The target is the FAD assembly factor SdhE from Gammaproteobacteria.

Target sequence: MEKSLLVKQLNFKARRGMKETSRIVRNLLDQIEDMSDEDLLELKKFIDLDDQKMFDYIFKHREIFFKDFSKLKKYFII

Starting minibinder sequence: SDRLTELMERLERELLRRGISEEIVKAIMVEAYMAKNEEELEENIRDAEEMIRGAEGVSEENKREAIRKAREIFREIFEEKRREREELRRQ

A model of the two together, with the target as the first chain:
Amino acid sequence: MEKSLLVKQLNFKARRGMKETSRIVRNLLDQIEDMSDEDLLELKKFIDLDDQKMFDYIFKHREIFFKDFSKLKKYFII
Amino acid sequence: SDRLTELMERLERELLRRGISEEIVKAIMVEAYMAKNEEELEENIRDAEEMIRGAEGVSEENKREAIRKAREIFREIFEEKRREREELRRQ
Repeated sequence: MEKSLLVKQLNFKARRGMKETSRIVRNLLDQIEDMSDEDLLELKKFIDLDDQKMFDYIFKHREIFFKDFSKLKKYFII
Repeated sequence: SDRLTELMERLERELLRRGISEEIVKAIMVEAYMAKNEEELEENIRDAEEMIRGAEGVSEENKREAIRKAREIFREIFEEKRREREELRRQ
């Protein structure tokens, strides 16, 4: 999938029913120009999570999250 | 890492203990997590205070204590994230 099309698809998926996860996804998408193709593939997997699972990864199971999505760690810390 | 999770769980616990609804607590946890610099920290603290002041069914005493605890824990979370950034730079 071409990078520009993937970026448009991901921006559309930032619109979520949960405000908290929408903010999290928007924060990552604001950094998208820094992301490699490998980062973008992991980002897609992350954004495809349902809202409650995404929230729990970030706030309750943070170490597991960084193991499962290791390429995204730097975008959450900096 | 483990420390940040402990701080987030402490924030959640202290707010729930004082009667703040789960929905408001989740919003406050995101405010605590998302602050990237001193200006955002102060802004996000003020937003959390406003949410607590507006909470339904919470006594004024519990609101005051929730605000006091939230301010304390927000700063601890901010400092822990700073420490993690410094640690990441060394790698």

All structures were predicted, and each outcome came from comparing modelled interfaces rather than from measurement.

## Design 1: E31D

E31D shortened Glu31, in the binder's second helix, which formed a salt bridge with target Arg23. Predicted affinity was essentially unchanged, so the starting sequence remained the working design. Asp31 made the same bridge, suggesting that either acid could reach the arginine.

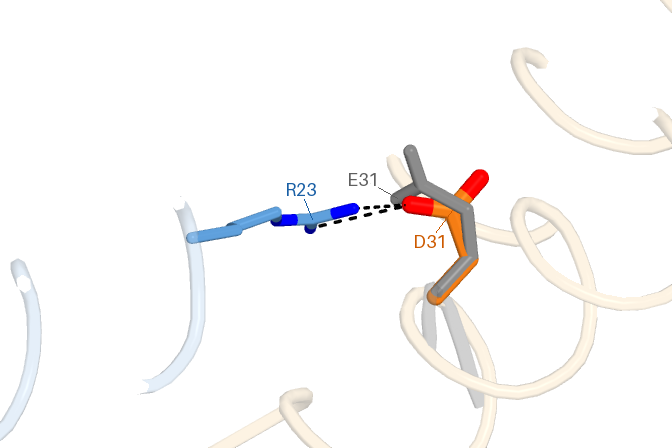
E31D beside target Arg23, with the old side chain in gray, the new one in orange and the target residue in blue. Throughout, dashed lines are the polar contacts of just the one model drawn; the text goes by what most predictions agree on, which may be fewer bonds.

## Design 2: M8Y

Met8, in the binder's first helix, lay against target Phe59 before the substitution M8Y. The result ranked far better and became the working design. Tyr8 also met Phe59, while binder Asp2 gained contact with target Arg62 and binder Tyr33 with target Ile24. A flat aromatic ring may have fitted Phe59 better than flexible methionine, settling the surrounding interface.

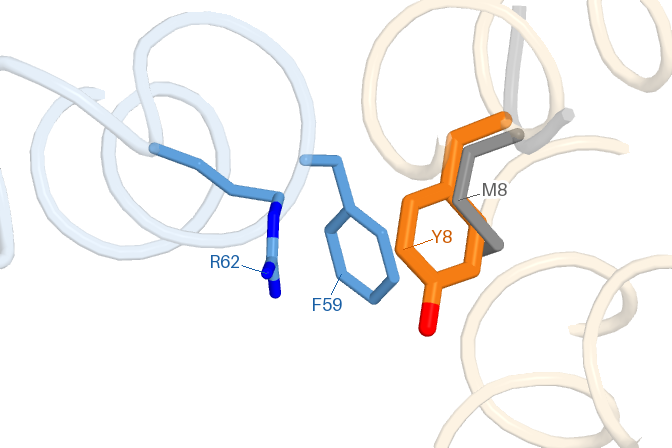
M8Y with target Phe59 and Arg62.

## Design 3: D47R

D47R reversed the charge of Asp47, in the binder's third helix, which had no consistent target partner. The design ranked about level and was not kept. Arg47 came near target Arg23, but any repulsion between the positive charges apparently mattered little.

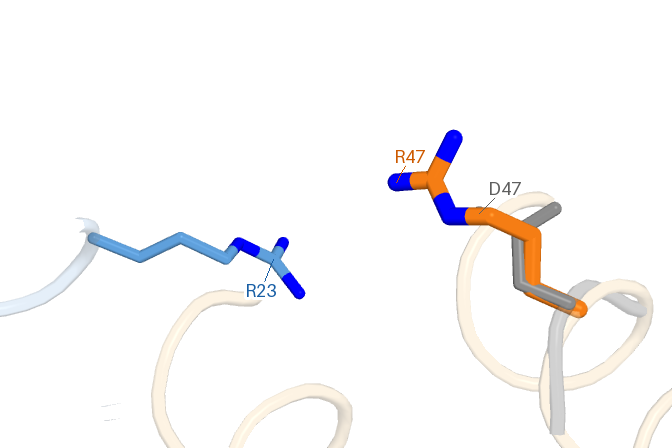
D47R with target Arg23.

## Design 4: V25A

V25A trimmed Val25, in the binder's second helix, which made no lasting contact with the target. Predicted affinity increased, and the substitution was carried forward. Ala25 had no regular partner either, so the contacts did not explain the gain. Alanine favors helices more than valine does and may have steadied this one.

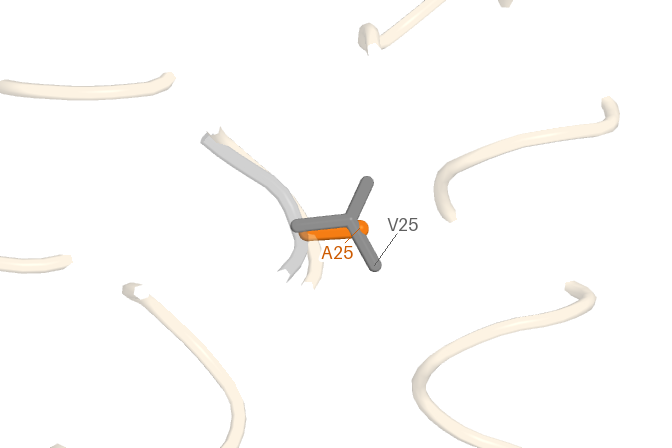
V25A, with no target residue near enough to be drawn.

## Design 5: E84F

In the binder's fourth helix, E84F replaced a glutamate that formed a salt bridge with target Arg62. This ranked worse than the working design and was dropped. Phe84 rested against target Ile77, and binder Tyr8 reached target Arg62, but these contacts apparently could not replace the charge pair.

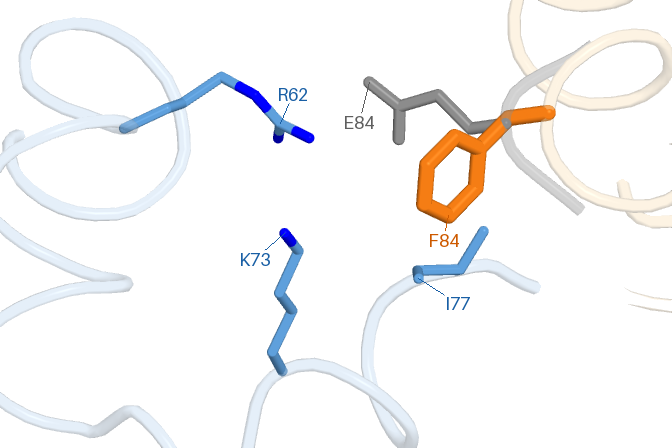
E84F with target Arg62, Lys73 and Ile77.

## Design 6: K26S

Lys26, in the binder's second helix, lay along target Met18, Glu20 and Phe55 and hydrogen-bonded to target Gln52. With K26S, predicted affinity decreased, so lysine stayed. Ser26 retained only the Phe55 contact. Lysine probably suited this site because its long carbon chain covered the surface while its amine reached a polar partner.

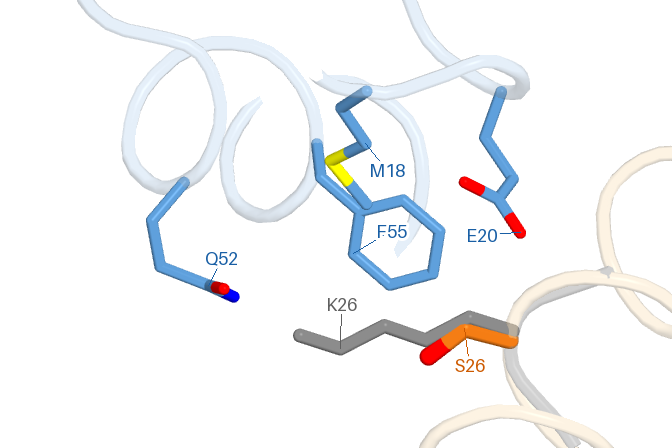
K26S with target Met18, Glu20, Gln52 and Phe55.

## Design 7: E84A

E84A cut binder Glu84, the salt-bridge partner of target Arg62, back to a methyl group. The design ranked worse and was set aside. Ala84 only grazed target Ile78. Binder Tyr8 and Tyr33 gained contacts, but binder Asp2 lost a backbone hydrogen bond to target Glu63, and binder Arg85 parted from target Ile77. Since both a large and a small replacement fell short, the missing salt bridge was the likeliest cause.

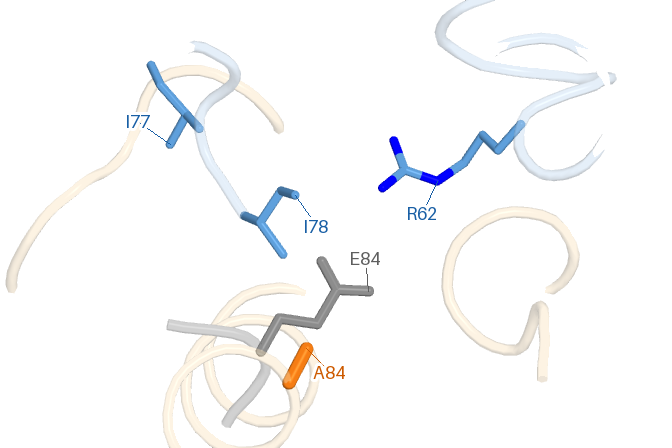
E84A with target Arg62, Ile77 and Ile78.

## Design 8: K81F

K81F put an aromatic ring in the binder's fourth helix, where Lys81 leaned on target Ile78. Predicted affinity decreased, leaving the working design as it was. Phe81 met target Ile77 instead, and binder Arg85 gained a hydrogen bond to that residue's backbone. Leaving Ile78 may have cost more than these contacts returned.

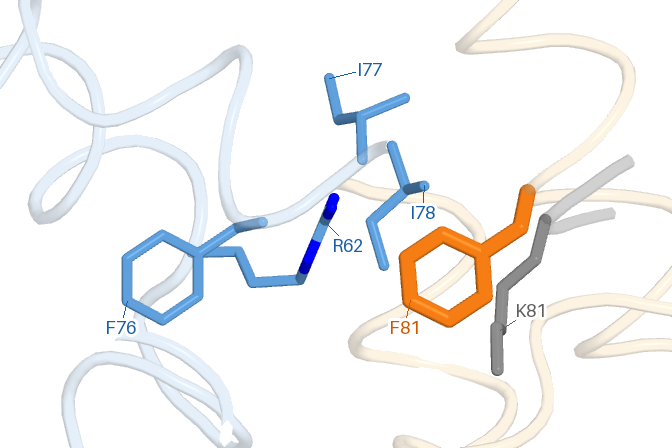
K81F with target Arg62, Phe76, Ile77 and Ile78.

## Design 9: Y8I

Y8I exchanged binder Tyr8, which sat against target Phe59, for a branched aliphatic residue. It ranked far worse, and tyrosine was retained. Ile8 still touched Phe59, but binder Tyr33 lost target Ile24, a contact that had arrived with M8Y. Hydrophobic character alone seemed insufficient here.

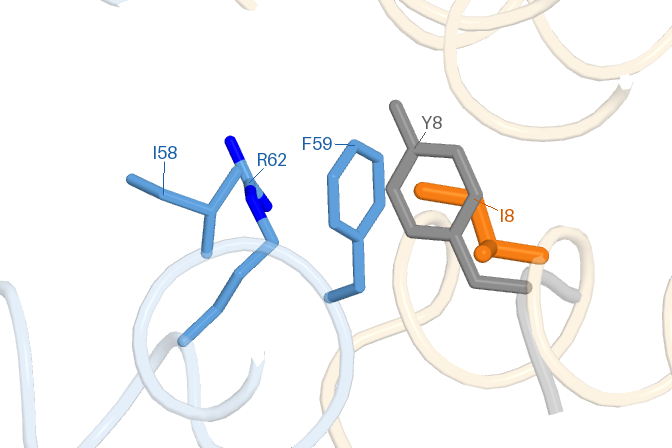
Y8I with target Ile58, Phe59 and Arg62.

## Design 10: Y8L

Y8L placed leucine, a better helix former than isoleucine, where binder Tyr8 met target Phe59. Predicted affinity decreased sharply, and the substitution was discarded. Leu8 kept the Phe59 contact, but both neighboring contacts gained with M8Y disappeared. Methionine, isoleucine and leucine all trailed tyrosine, pointing to its ring, its hydroxyl or both.

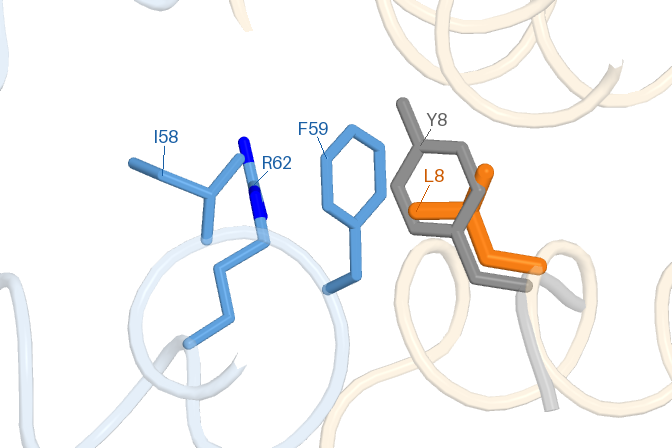
Y8L with target Ile58, Phe59 and Arg62.

## Design 11: E12D

E12D shortened Glu12, in the binder's first helix, which formed a salt bridge with target Lys60. The shorter acid ranked worse and was not adopted. Asp12 had no persistent target contact. Unlike position 31, this site seemed to need glutamate's extra methylene to reach its partner.

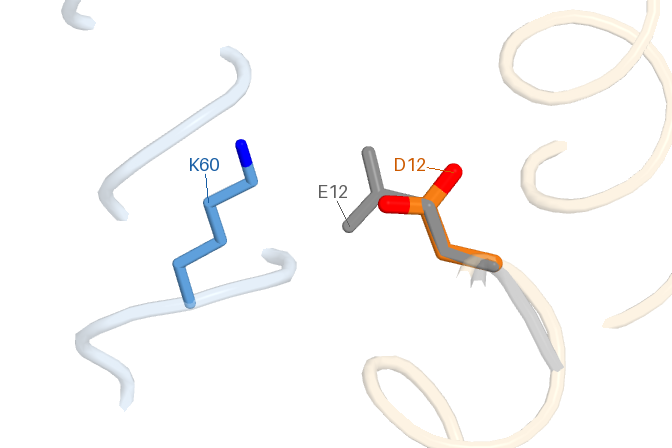
E12D with target Lys60.

## Design 12: T5G

T5G removed the side chain of Thr5, in the binder's first helix, which rested on target Lys60. A large decrease in predicted affinity followed, so threonine stayed. Gly5 merely brushed target Phe59 and Arg62. Binder Asp2 lost its backbone hydrogen bond to target Glu63, and binder Arg85 lost target Ile77. Glycine probably both left a gap and loosened the helix.

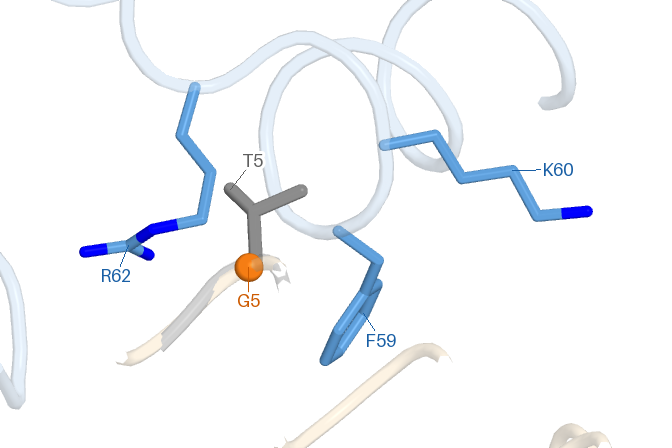
T5G with target Phe59, Lys60 and Arg62.

## Design 13: A27G

A27G removed the methyl group of Ala27, in the binder's second helix, which only skimmed target Glu20. This ranked better and became the working design. Gly27 formed a backbone hydrogen bond to Glu20, although binder Tyr33 lost target Ile58. Losing the methyl may have let the glutamate approach the backbone, outweighing glycine's usual cost in a helix.

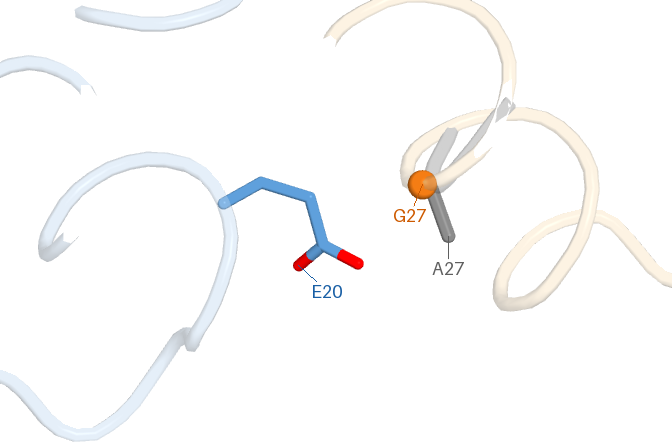
A27G with target Glu20.

## Design 14: K81F with Gly27

K81F was repeated on the updated working design, where binder Lys81 still contacted target Ile78. Again it ranked worse and was dropped. Phe81 made only glancing contact with target Arg62, Phe76 and Ile77. Among other shifts, binder Tyr33 lost Ile78 and binder Lys36 lost its hydrogen bond to target Asn27. Both attempts suggested that covering Ile78 mattered.

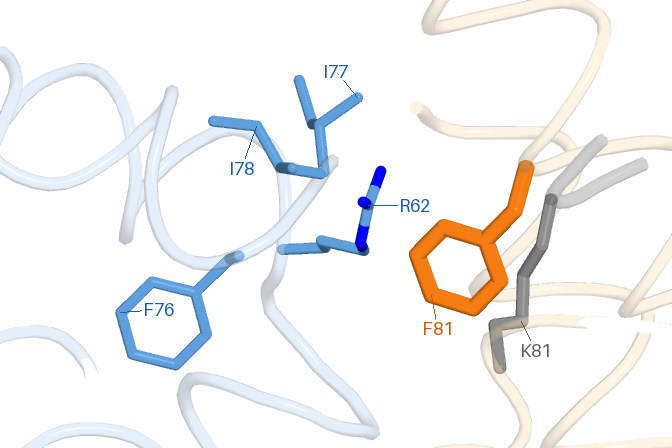
K81F in the Gly27 design, with target Arg62, Phe76, Ile77 and Ile78.

## Design 15: V30E

V30E introduced a charge into the binder's second helix, where Val30 nestled among target Glu20, Arg23 and Phe59. Predicted affinity decreased greatly, and valine was kept. Glu30 touched target Glu20, Arg23 and Ile24 and hydrogen-bonded to the Arg23 backbone, but left Phe59. Binder Gly27 lost its bond to Glu20, and binder Lys26 lost target Met18. Crowding an acid beside Glu20 in a partly nonpolar site was probably costly.

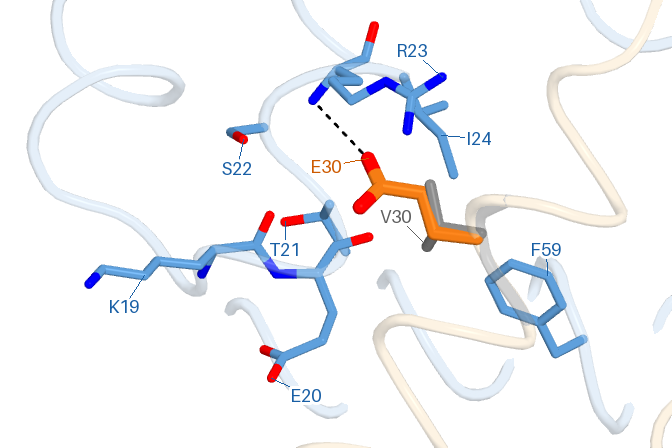
V30E with nearby target residues, including Glu20, Arg23, Ile24 and Phe59.

## Design 16: K36V

K36V replaced Lys36, in a binder loop, which hydrogen-bonded to target Asn27 and lay against target Ile78. The variant ranked worse and was not retained. Val36 scarcely reached Ile78, and binder Asp2 lost its salt bridge to target Arg62 and its backbone bond to target Glu63, though binder Tyr33 and Met34 gained contacts. Valine likely lacked both the length and the polar tip this position used.

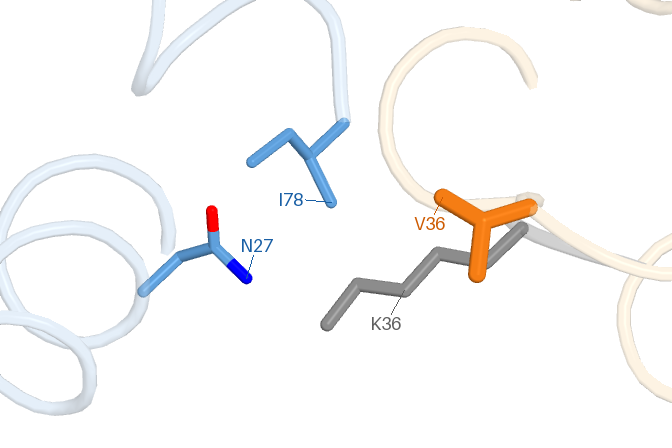
K36V with target Asn27 and Ile78.

## The final design

The best design combined M8Y, V25A and A27G. It ranked far better than the start, and its interface was predicted with confidence.

Final sequence: SDRLTELYERLERELLRRGISEEIAKGIMVEAYMAKNEEELEENIRDAEEMIRGAEGVSEENKREAIRKAREIFREIFEEKRREREELRRQ

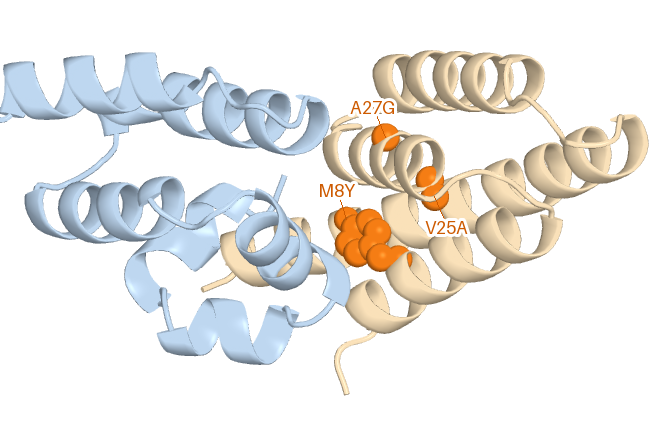
The final complex, with the target in pale blue, the binder in pale orange and the substitutions M8Y, V25A and A27G as orange spheres.

The predictions favored a binder that surrounded target Phe59 with nonpolar surface, supplied by Tyr8, Met29, Val30 and Tyr33, although positions 29 and 33 were never varied. Tyrosine was strongly preferred at binder position 8, and threonine over glycine at 5. Small residues did better at 25 and 27, with Gly27 offering its backbone to target Glu20.

Around this center, the models favored long, charged binder side chains: Glu12 for target Lys60, Glu84 for target Arg62, Lys26 reaching target Gln52, and Lys36 and Lys81 over target Ile78. Either acid served at binder position 31, and either charge at 47. The predictions argued against aliphatic residues at 8, an acid at 30, phenylalanine at 81, and shortening or neutralizing the side chains at 12, 26, 36 and 84.